Interviewer: The target is a plasmid stabilization protein from Flavobacteriales, and its site is a largely helical surface mixing hydrophobic and charged side chains. The binder is a nanobody, numbered sequentially along its chain.

Target: MEYKIVVSSRARKHFVKAIDYYADISPAIPAKFIHAIESAYKKLSQNPFFVIRYKNVRAIPLKGFPYLLFFCIDEITFEVKILSIFHTSKRPQRYPK

Starting nanobody: QVQLVESGGGLVQPGGSLRLSCAASGFTFSSEIMIWVRQAPGKGPEWIAYIGKEIILYRDDSTKGRFTISRDNAKNTLYLQMTSLKPEDTALYYCARVGEDGPPFGYRGPGTQVTVSS

This is the structural model for those sequences.
Amino acid sequence: MEYKIVVSSRARKHFVKAIDYYADISPAIPAKFIHAIESAYKKLSQNPFFVIRYKNVRAIPLKGFPYLLFFCIDEITFEVKILSIFHTSKRPQRYPK
Amino acid sequence: QVQLVESGGGLVQPGGSLRLSCAASGFTFSSEIMIWVRQAPGKGPEWIAYIGKEIILYRDDSTKGRFTISRDNAKNTLYLQMTSLKPEDTALYYCARVGEDGPPFGYRGPGTQVTVSS
Repeated sequence: MEYKIVVSSRARKHFVKAIDYYADISPAIPAKFIHAIESAYKKLSQNPFFVIRYKNVRAIPLKGFPYLLFFCIDEITFEVKILSIFHTSKRPQRYPK
Repeated sequence: QVQLVESGGGLVQPGGSLRLSCAASGFTFSSEIMIWVRQAPGKGPEWIAYIGKEIILYRDDSTKGRFTISRDNAKNTLYLQMTSLKPEDTALYYCARVGEDGPPFGYRGPGTQVTVSS
């Protein structure tokens, strides 16, 4: 039915780094960034089967921000595991195996 | 009209627990992103955790597992449950509504003092 979102420690650290960056620019941006994350999680919980980028890793954009959110699906536990975010100008060359 | 009033602070021994509360009024609490922030003497403010509608985000691992942010939208109240308190947790703790203007973490309450000392 719906997938449960599970956030990795790496993804949490990436979110913290992005939030700190945006807070230094303007105190209003972190709220908008968190709303973008919530919107992405809602999409993934309803239908996570976006195109595979590498091995079992998929990605969607964070709407309104220059980041891709990377995740994988665990169909046994019905979970979407949030792996990381990367700025689109810093596209990863390879993902961890 | 917007008010945030923190309570639940005090003097506690190392290893102790406290539950901080933040009573909100004058805005639609359930629709806002809320934050707990602390400021130790002589240091800048340090955010602890954000809580939105669906998301909780903790700043770092050192407070993760010891501190739990939560909200009760029916009571317009934000909480911070603190356990295993350490002297380095001594600070003024305040809540804030995250918004587009105001201090670095939005408009805040006056805060509640937490002092961890033997």

How do they meet?

Designer: Every structure and outcome here is computed, not measured. The nanobody's CDR2 loop runs from target Glu38 and Tyr41 across to Arg12. Binder Ile33 in CDR1 and Val98 in CDR3 lie against target Ala31, while framework Trp47 rests on target Val16. Each mutant is compared with its parent, the best design so far.

Interviewer: By your best estimate, does I55L strengthen, weaken or preserve binding?

Designer: Strengthens, by this estimate, so it carries forward. In CDR2, isoleucine contacts target Ile37, Glu38 and Tyr41, with a backbone hydrogen bond to Glu38. Leucine keeps only Tyr41 but reaches target Ile5. Branching farther from the backbone may suit this hydrophobic patch.

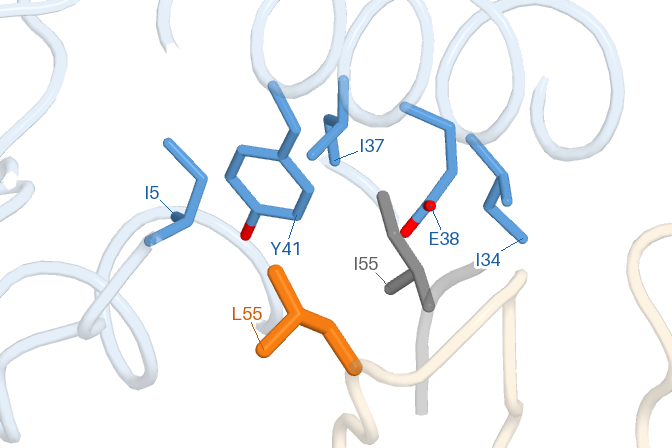
I55L, with the old side chain gray, the new one orange, and target Ile5, Ile37, Glu38 and Tyr41 blue. The close-ups each come from a single predicted structure, whose polar contacts are dashed; the description keeps to bonds found in a majority of the models.

Interviewer: Is binding gained or reduced with V98L?

Designer: Reduced, in the prediction. Valine touches target Ala31 and Ile34 and makes a backbone hydrogen bond to His35. Leucine retains only Ala31, and binder Leu57 loses target Val16. In this parent, the longer side chain seems to sit poorly.

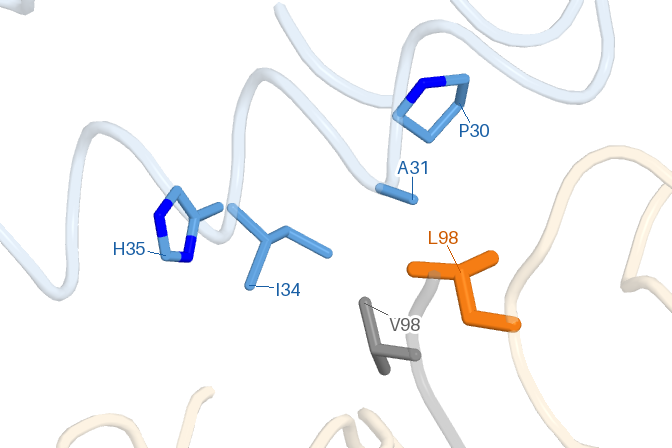
V98L beside target Pro30, Ala31, Ile34 and His35.

Interviewer: Should I expect E32D+L55I+G102S to boost binding?

Designer: No, expect a decline. Binder positions 32 and 102 have no steady target contact before or after. Ile55 recovers its earlier contacts but gives up target Ile5, and binder Leu57 loses target Val16. Undoing I55L is a plausible cause, though the other substitutions may contribute.

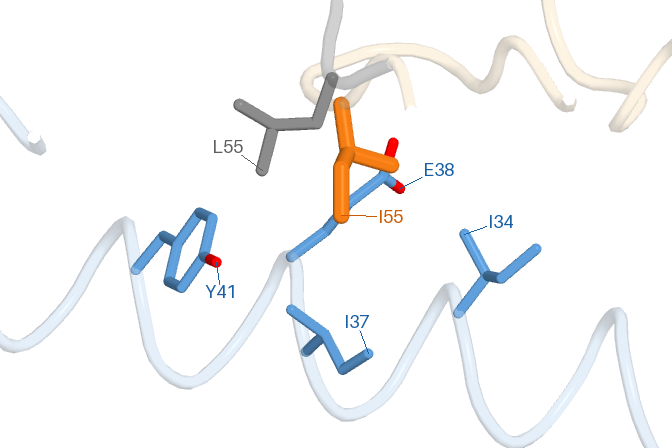
L55I near target Ile37, Glu38 and Tyr41, with the old binder laid onto the new pose.

Interviewer: What is your verdict on V98L+P104R+F105L: a help, a hindrance, or neither?

Designer: A predicted hindrance. In CDR3, Pro104 rests on target Pro27 and Phe105 on target Pro30, and neither replacement holds a contact. Leu98 picks up target Pro30 but leaves Ile34 and His35. The loop's grip appears thinner, with no single substitution clearly responsible.

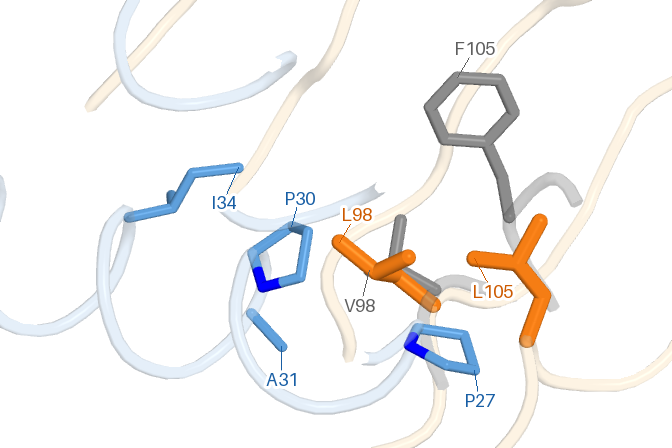
V98L+F105L near target Pro27, Pro30, Ala31 and Ile34, with the old binder laid onto the new pose.

Interviewer: Is E54L+Y58F+V98L worse at binding than the parent?

Designer: No, it's predicted to be better, and becomes the parent. Binder Glu54 has no steady contact, whereas Leu54 lies against target Tyr41 and Lys42 and makes a backbone hydrogen bond to Glu38. Binder Tyr58 only grazes target Val16, while Phe58 forms a backbone bond to target Arg12. This time Leu98 spans target Ala31, Ile34 and His35.

In the framework, Asp61 gains a salt bridge to target Lys13, though Trp47 loses its bond to target Asp20. Replacing an acid near target Glu38 with a hydrophobic group could help, but the three effects can't be separated.

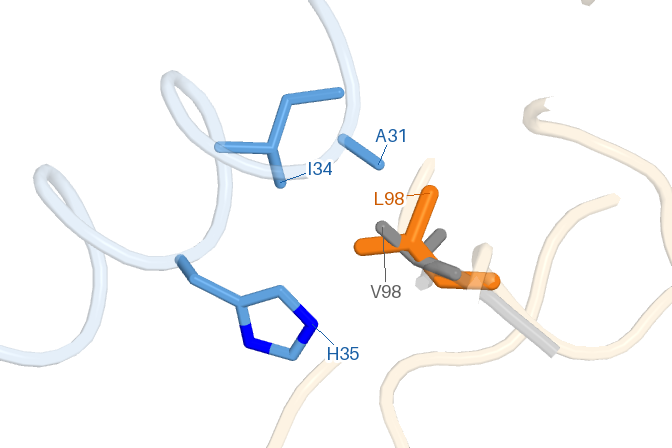
V98L beside target Ala31, Ile34 and His35.

Interviewer: How does I33V+G52Y+L98D alter the interaction?

Designer: The predicted interaction is greatly diminished. Binder Val33 loses target Glu38, and Asp98 loses target Ile34 and His35. In CDR2, Tyr52 contacts all three where glycine only brushed Glu38, but binder Lys53 and Leu55 lose their backbone bonds to that glutamate. Crowding, or putting charge in a packed spot, could explain it.

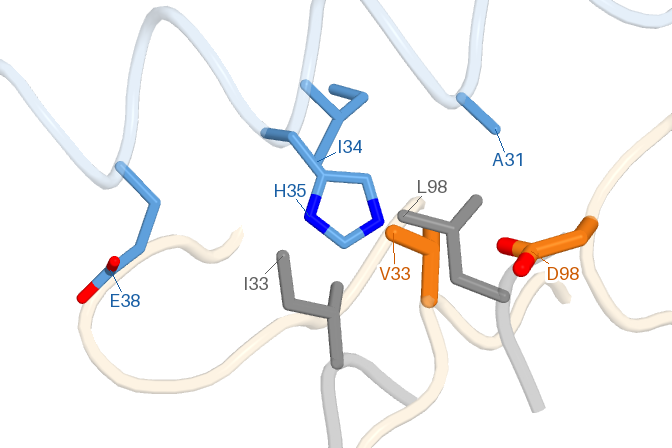
I33V+L98D beside target Ala31, Ile34, His35 and Glu38.

Interviewer: Would you estimate that L55I+L57K+L98F strengthens, weakens or preserves binding?

Designer: Weakens it sharply, by this estimate. The three leucines contact target Tyr41, Phe15 and Ile34 respectively, among others. The mutant has no reliable modelled placement, so there are no new contacts to interpret. Lysine near target Arg12 might be repelled.

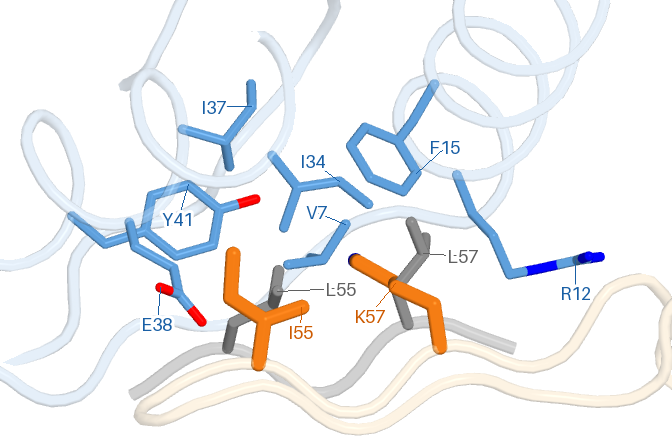
L55I+L57K with target Arg12, Phe15, Glu38 and Tyr41.

Interviewer: Is binding gained or reduced with E100V?

Designer: Reduced, as modelled. In CDR3, Glu100 only grazes target His35, and valine holds no contact. Elsewhere, binder Arg59 loses its backbone bond to target Arg12 and Leu98 loses target Ile34, while other contacts form. The local change alone doesn't explain the decline.

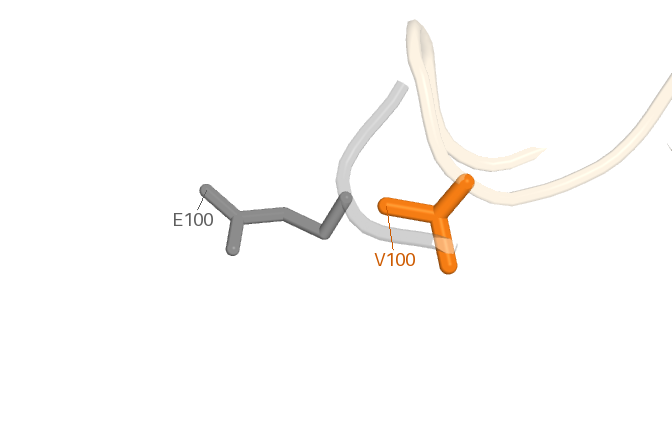
E100V, with the old binder laid onto the new pose and no target residue close enough to draw.

Interviewer: Should I expect L57A to boost binding?

Designer: No, expect a steep decline. In CDR2, Leu57 nestles against target Arg12 and Phe15. With alanine, the nanobody can't be placed with confidence. A lone methyl group is probably too small to fill that space.

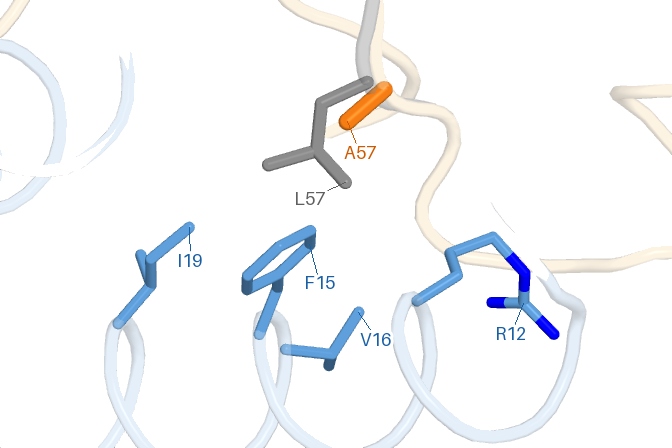
L57A with target Arg12, Phe15, Val16 and Ile19.

Interviewer: Is I33P a help, a hindrance, or neither?

Designer: A major hindrance, in the prediction. Binder Ile33 spans target Ile34, His35 and Glu38, and proline keeps only His35. The nanobody shifts, and its Leu98 loses that histidine. Proline's short reach and constrained backbone may both matter.

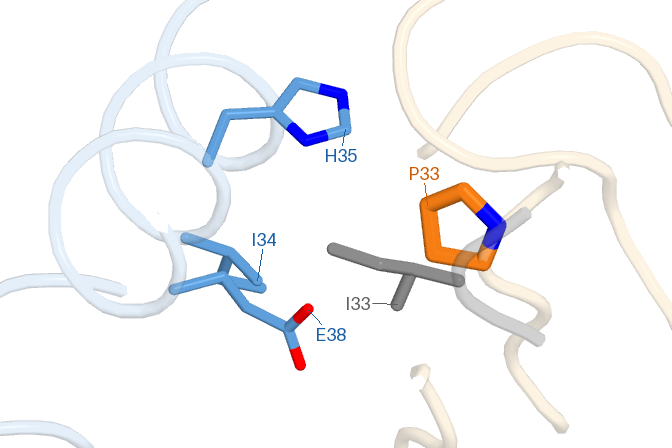
I33P beside target Ile34, His35 and Glu38.

Interviewer: Is I33V+F58A+E100D worse at binding than the parent?

Designer: Yes, far worse, as computed. Binder Val33 retains only target Ile34, Ala58 loses the backbone bond to target Arg12, and Asp100 brushes target Lys32 instead of His35. Framework Asp61 loses its salt bridges to target Arg12 and Lys13 and sits near the like-charged Asp20. Packing and charge pairing both appear to suffer.

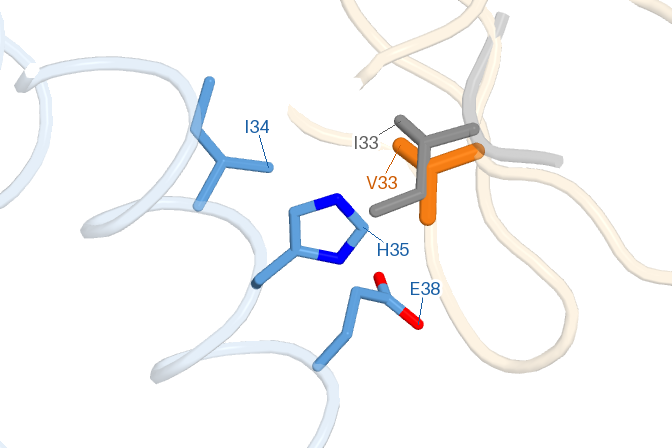
I33V beside target Ile34, His35 and Glu38.

Interviewer: How does L54M+L55V+P104L alter the interaction?

Designer: The modelled interaction is diminished. Binder Met54 and Val55 keep their predecessors' contacts and add packing around target Glu38. However, Leu104 loses proline's faint touch on target Pro27, and binder Leu98 leaves target Ile34 and His35. Gains in one loop may not offset losses in another.

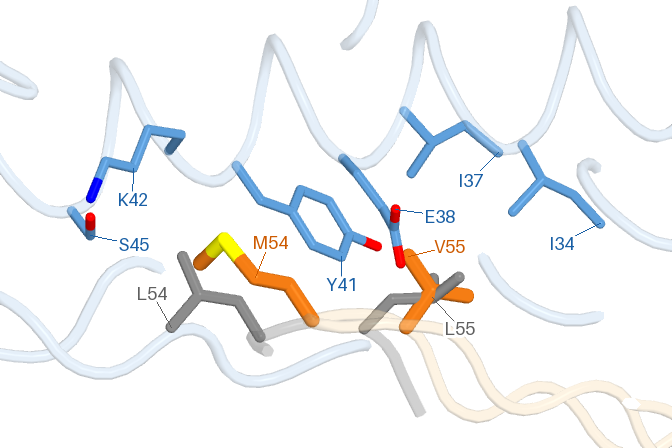
L54M+L55V beside target Ile37, Glu38, Tyr41 and Lys42.

Interviewer: Does L98H strengthen, weaken or preserve binding?

Designer: Weakens, by this estimate. Histidine keeps target Ala31 but trades Ile34 and His35 for Pro30 and a hydrogen bond to the Pro27 backbone. Binder Leu54 also loses target Tyr41. The polar bond apparently doesn't repay the lost packing.

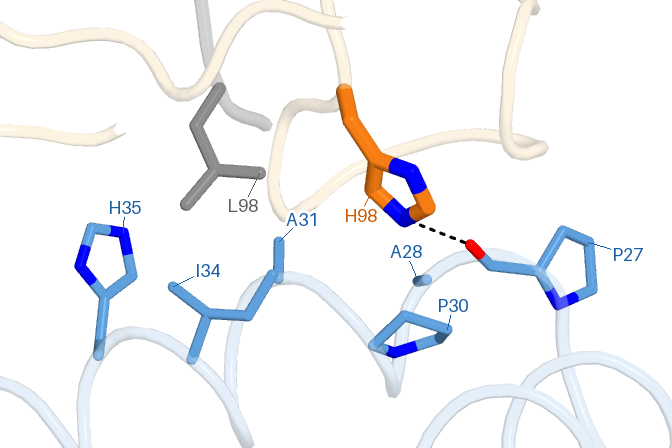
L98H among target Pro27, Pro30, Ala31, Ile34 and His35.

Interviewer: Is binding gained or reduced with G99S?

Designer: Gained, in the prediction, making this the parent. Glycine and serine alike only skim target Ala31. The change is next door, where binder Glu100 now lies against target Ala31 and Lys32 and hydrogen-bonds to His35. Serine is less flexible than glycine and may steady CDR3 in that arrangement.

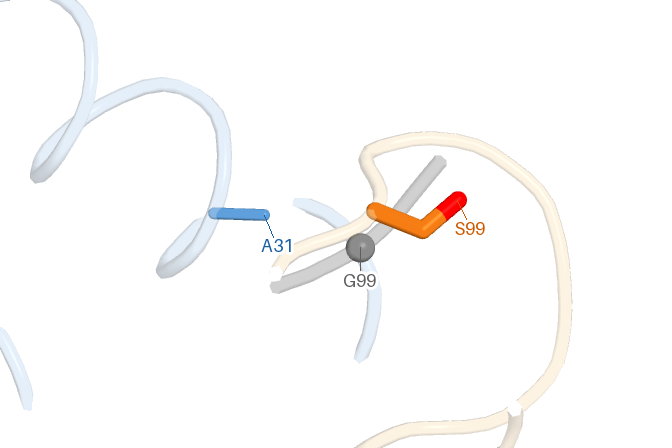
G99S beside target Ala31.

Interviewer: Should I expect L57Y to boost binding?

Designer: No, expect a large decline. Tyrosine keeps target Phe15 and hydrogen-bonds to Tyr41, but gives up Arg12. Binder Arg59 loses its backbone bond to that arginine, and Asp61 its salt bridge to target Lys13. The ring may be too bulky for this stretch to settle.

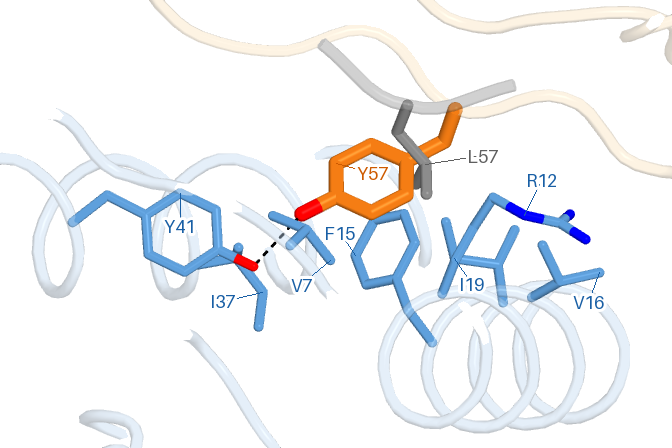
L57Y among target Arg12, Phe15, Val16 and Tyr41.

Interviewer: What is your verdict on Y50D: a help, a hindrance, or neither?

Designer: A severe hindrance, as predicted. In CDR2, Tyr50 leans on target Ile34, and with aspartate no dependable arrangement emerges. A small charged group is probably a poor partner for that hydrophobic side chain.

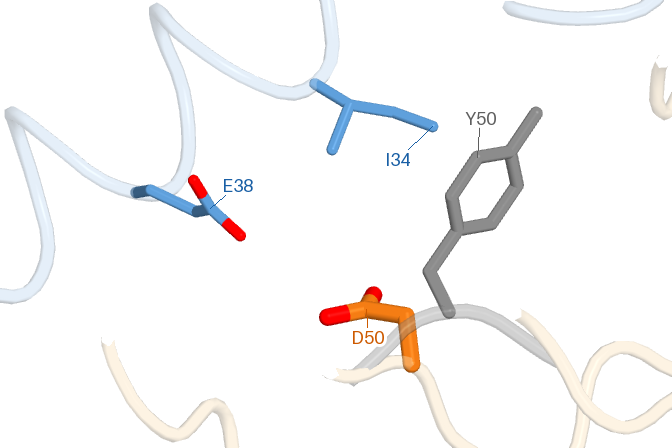
Y50D with target Ile34 and Glu38.

Interviewer: Is P104R worse at binding than the parent?

Designer: No, they're predicted to be comparable, and the parent stays. Proline touches target Pro27, while arginine touches Pro30 instead. One contact seems to stand in for the other.

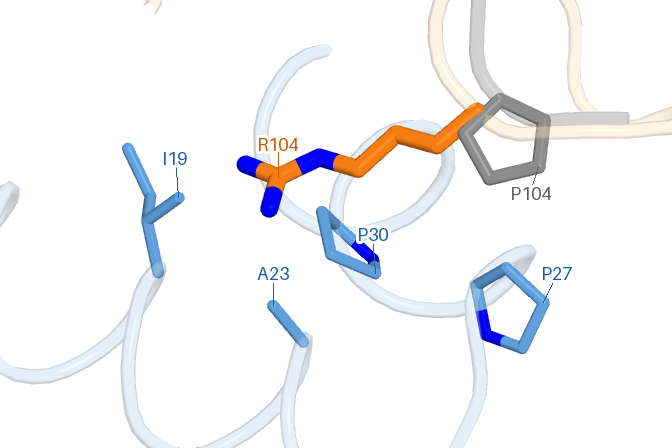
P104R near target Ile19, Ala23, Pro27 and Pro30.

Interviewer: How does L54D+L57I+R59S alter the interaction?

Designer: The predicted interaction is greatly diminished, with no trustworthy placement. Binder position 54 turns acidic near target Glu38, position 57 changes shape beside target Phe15, and serine can't reproduce Arg59's salt bridge to target Asp20. Any of these could contribute.

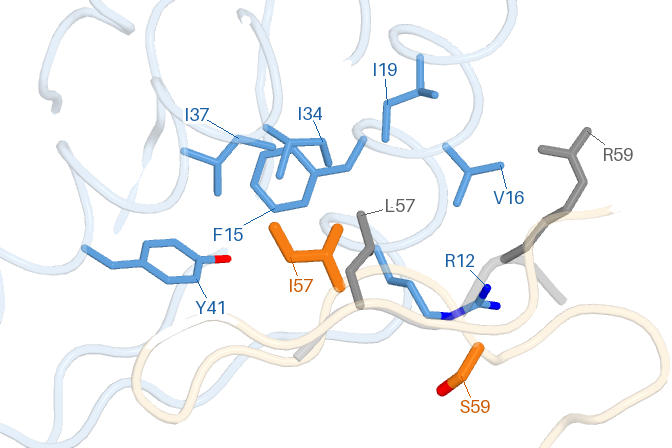
L57I+R59S near target Arg12, Phe15 and Val16, with the mutant laid onto the parent's pose.

Interviewer: Does Y50L+L54Y+E100V strengthen, weaken or preserve binding?

Designer: Weakens, by this estimate. Binder Leu50 still meets target Ile34, and Tyr54 adds packing against target Glu38 and Ser45. Val100, though, loses target Lys32 and the hydrogen bond to His35. That loss fits the earlier E100V result but isn't isolated here.

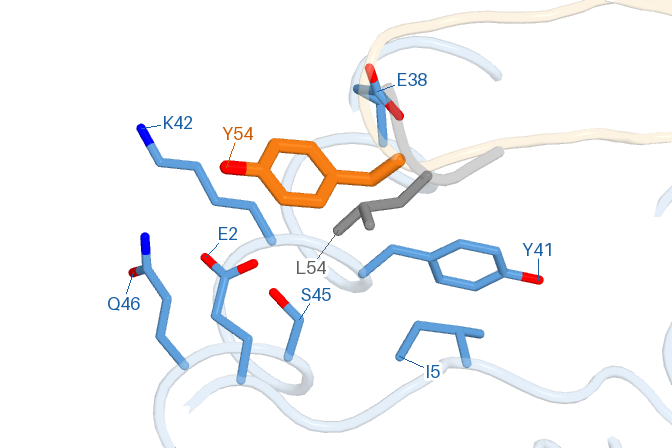
L54Y beside target Glu38, Tyr41, Lys42 and Ser45.

Interviewer: Which design comes out best overall?

Designer: The one carrying E54L+I55L+Y58F+V98L+G99S. It is predicted to bind far better than the start, with a confidently modelled interface.

Its sequence: QVQLVESGGGLVQPGGSLRLSCAASGFTFSSEIMIWVRQAPGKGPEWIAYIGKLLILFRDDSTKGRFTISRDNAKNTLYLQMTSLKPEDTALYYCARLSEDGPPFGYRGPGTQVTVSS

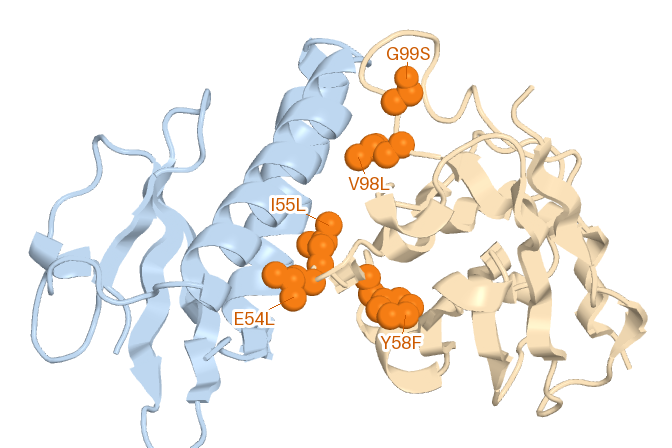
The final complex, with the target pale blue, the binder pale orange and the side chains that differ from the start as orange spheres.

Interviewer: What does this target want from a binder?

Designer: The predictions favor well-fitted hydrophobic side chains flanked by polar contacts. In CDR2, that means leucines at 54 and 55 against target Tyr41, leucine at 57 against target Phe15, and Tyr50 on target Ile34. That loop also makes backbone bonds to target Glu38 and Arg12, while binder Arg59 and Asp61 pair with opposite charges on the target.

Around target Ile34 and His35, they favor binder Ile33 and an aliphatic residue at 98 that reaches both, which leucine does only in some backgrounds. They also favor binder Ser99 beside a Glu100 that can hydrogen-bond to the histidine. Binder position 104 tolerates proline or arginine.

In the binder, they argue against alanine or tyrosine at 57, aspartate at 50, proline at 33, histidine at 98 and valine at 100, and against adding local contacts at the expense of those elsewhere.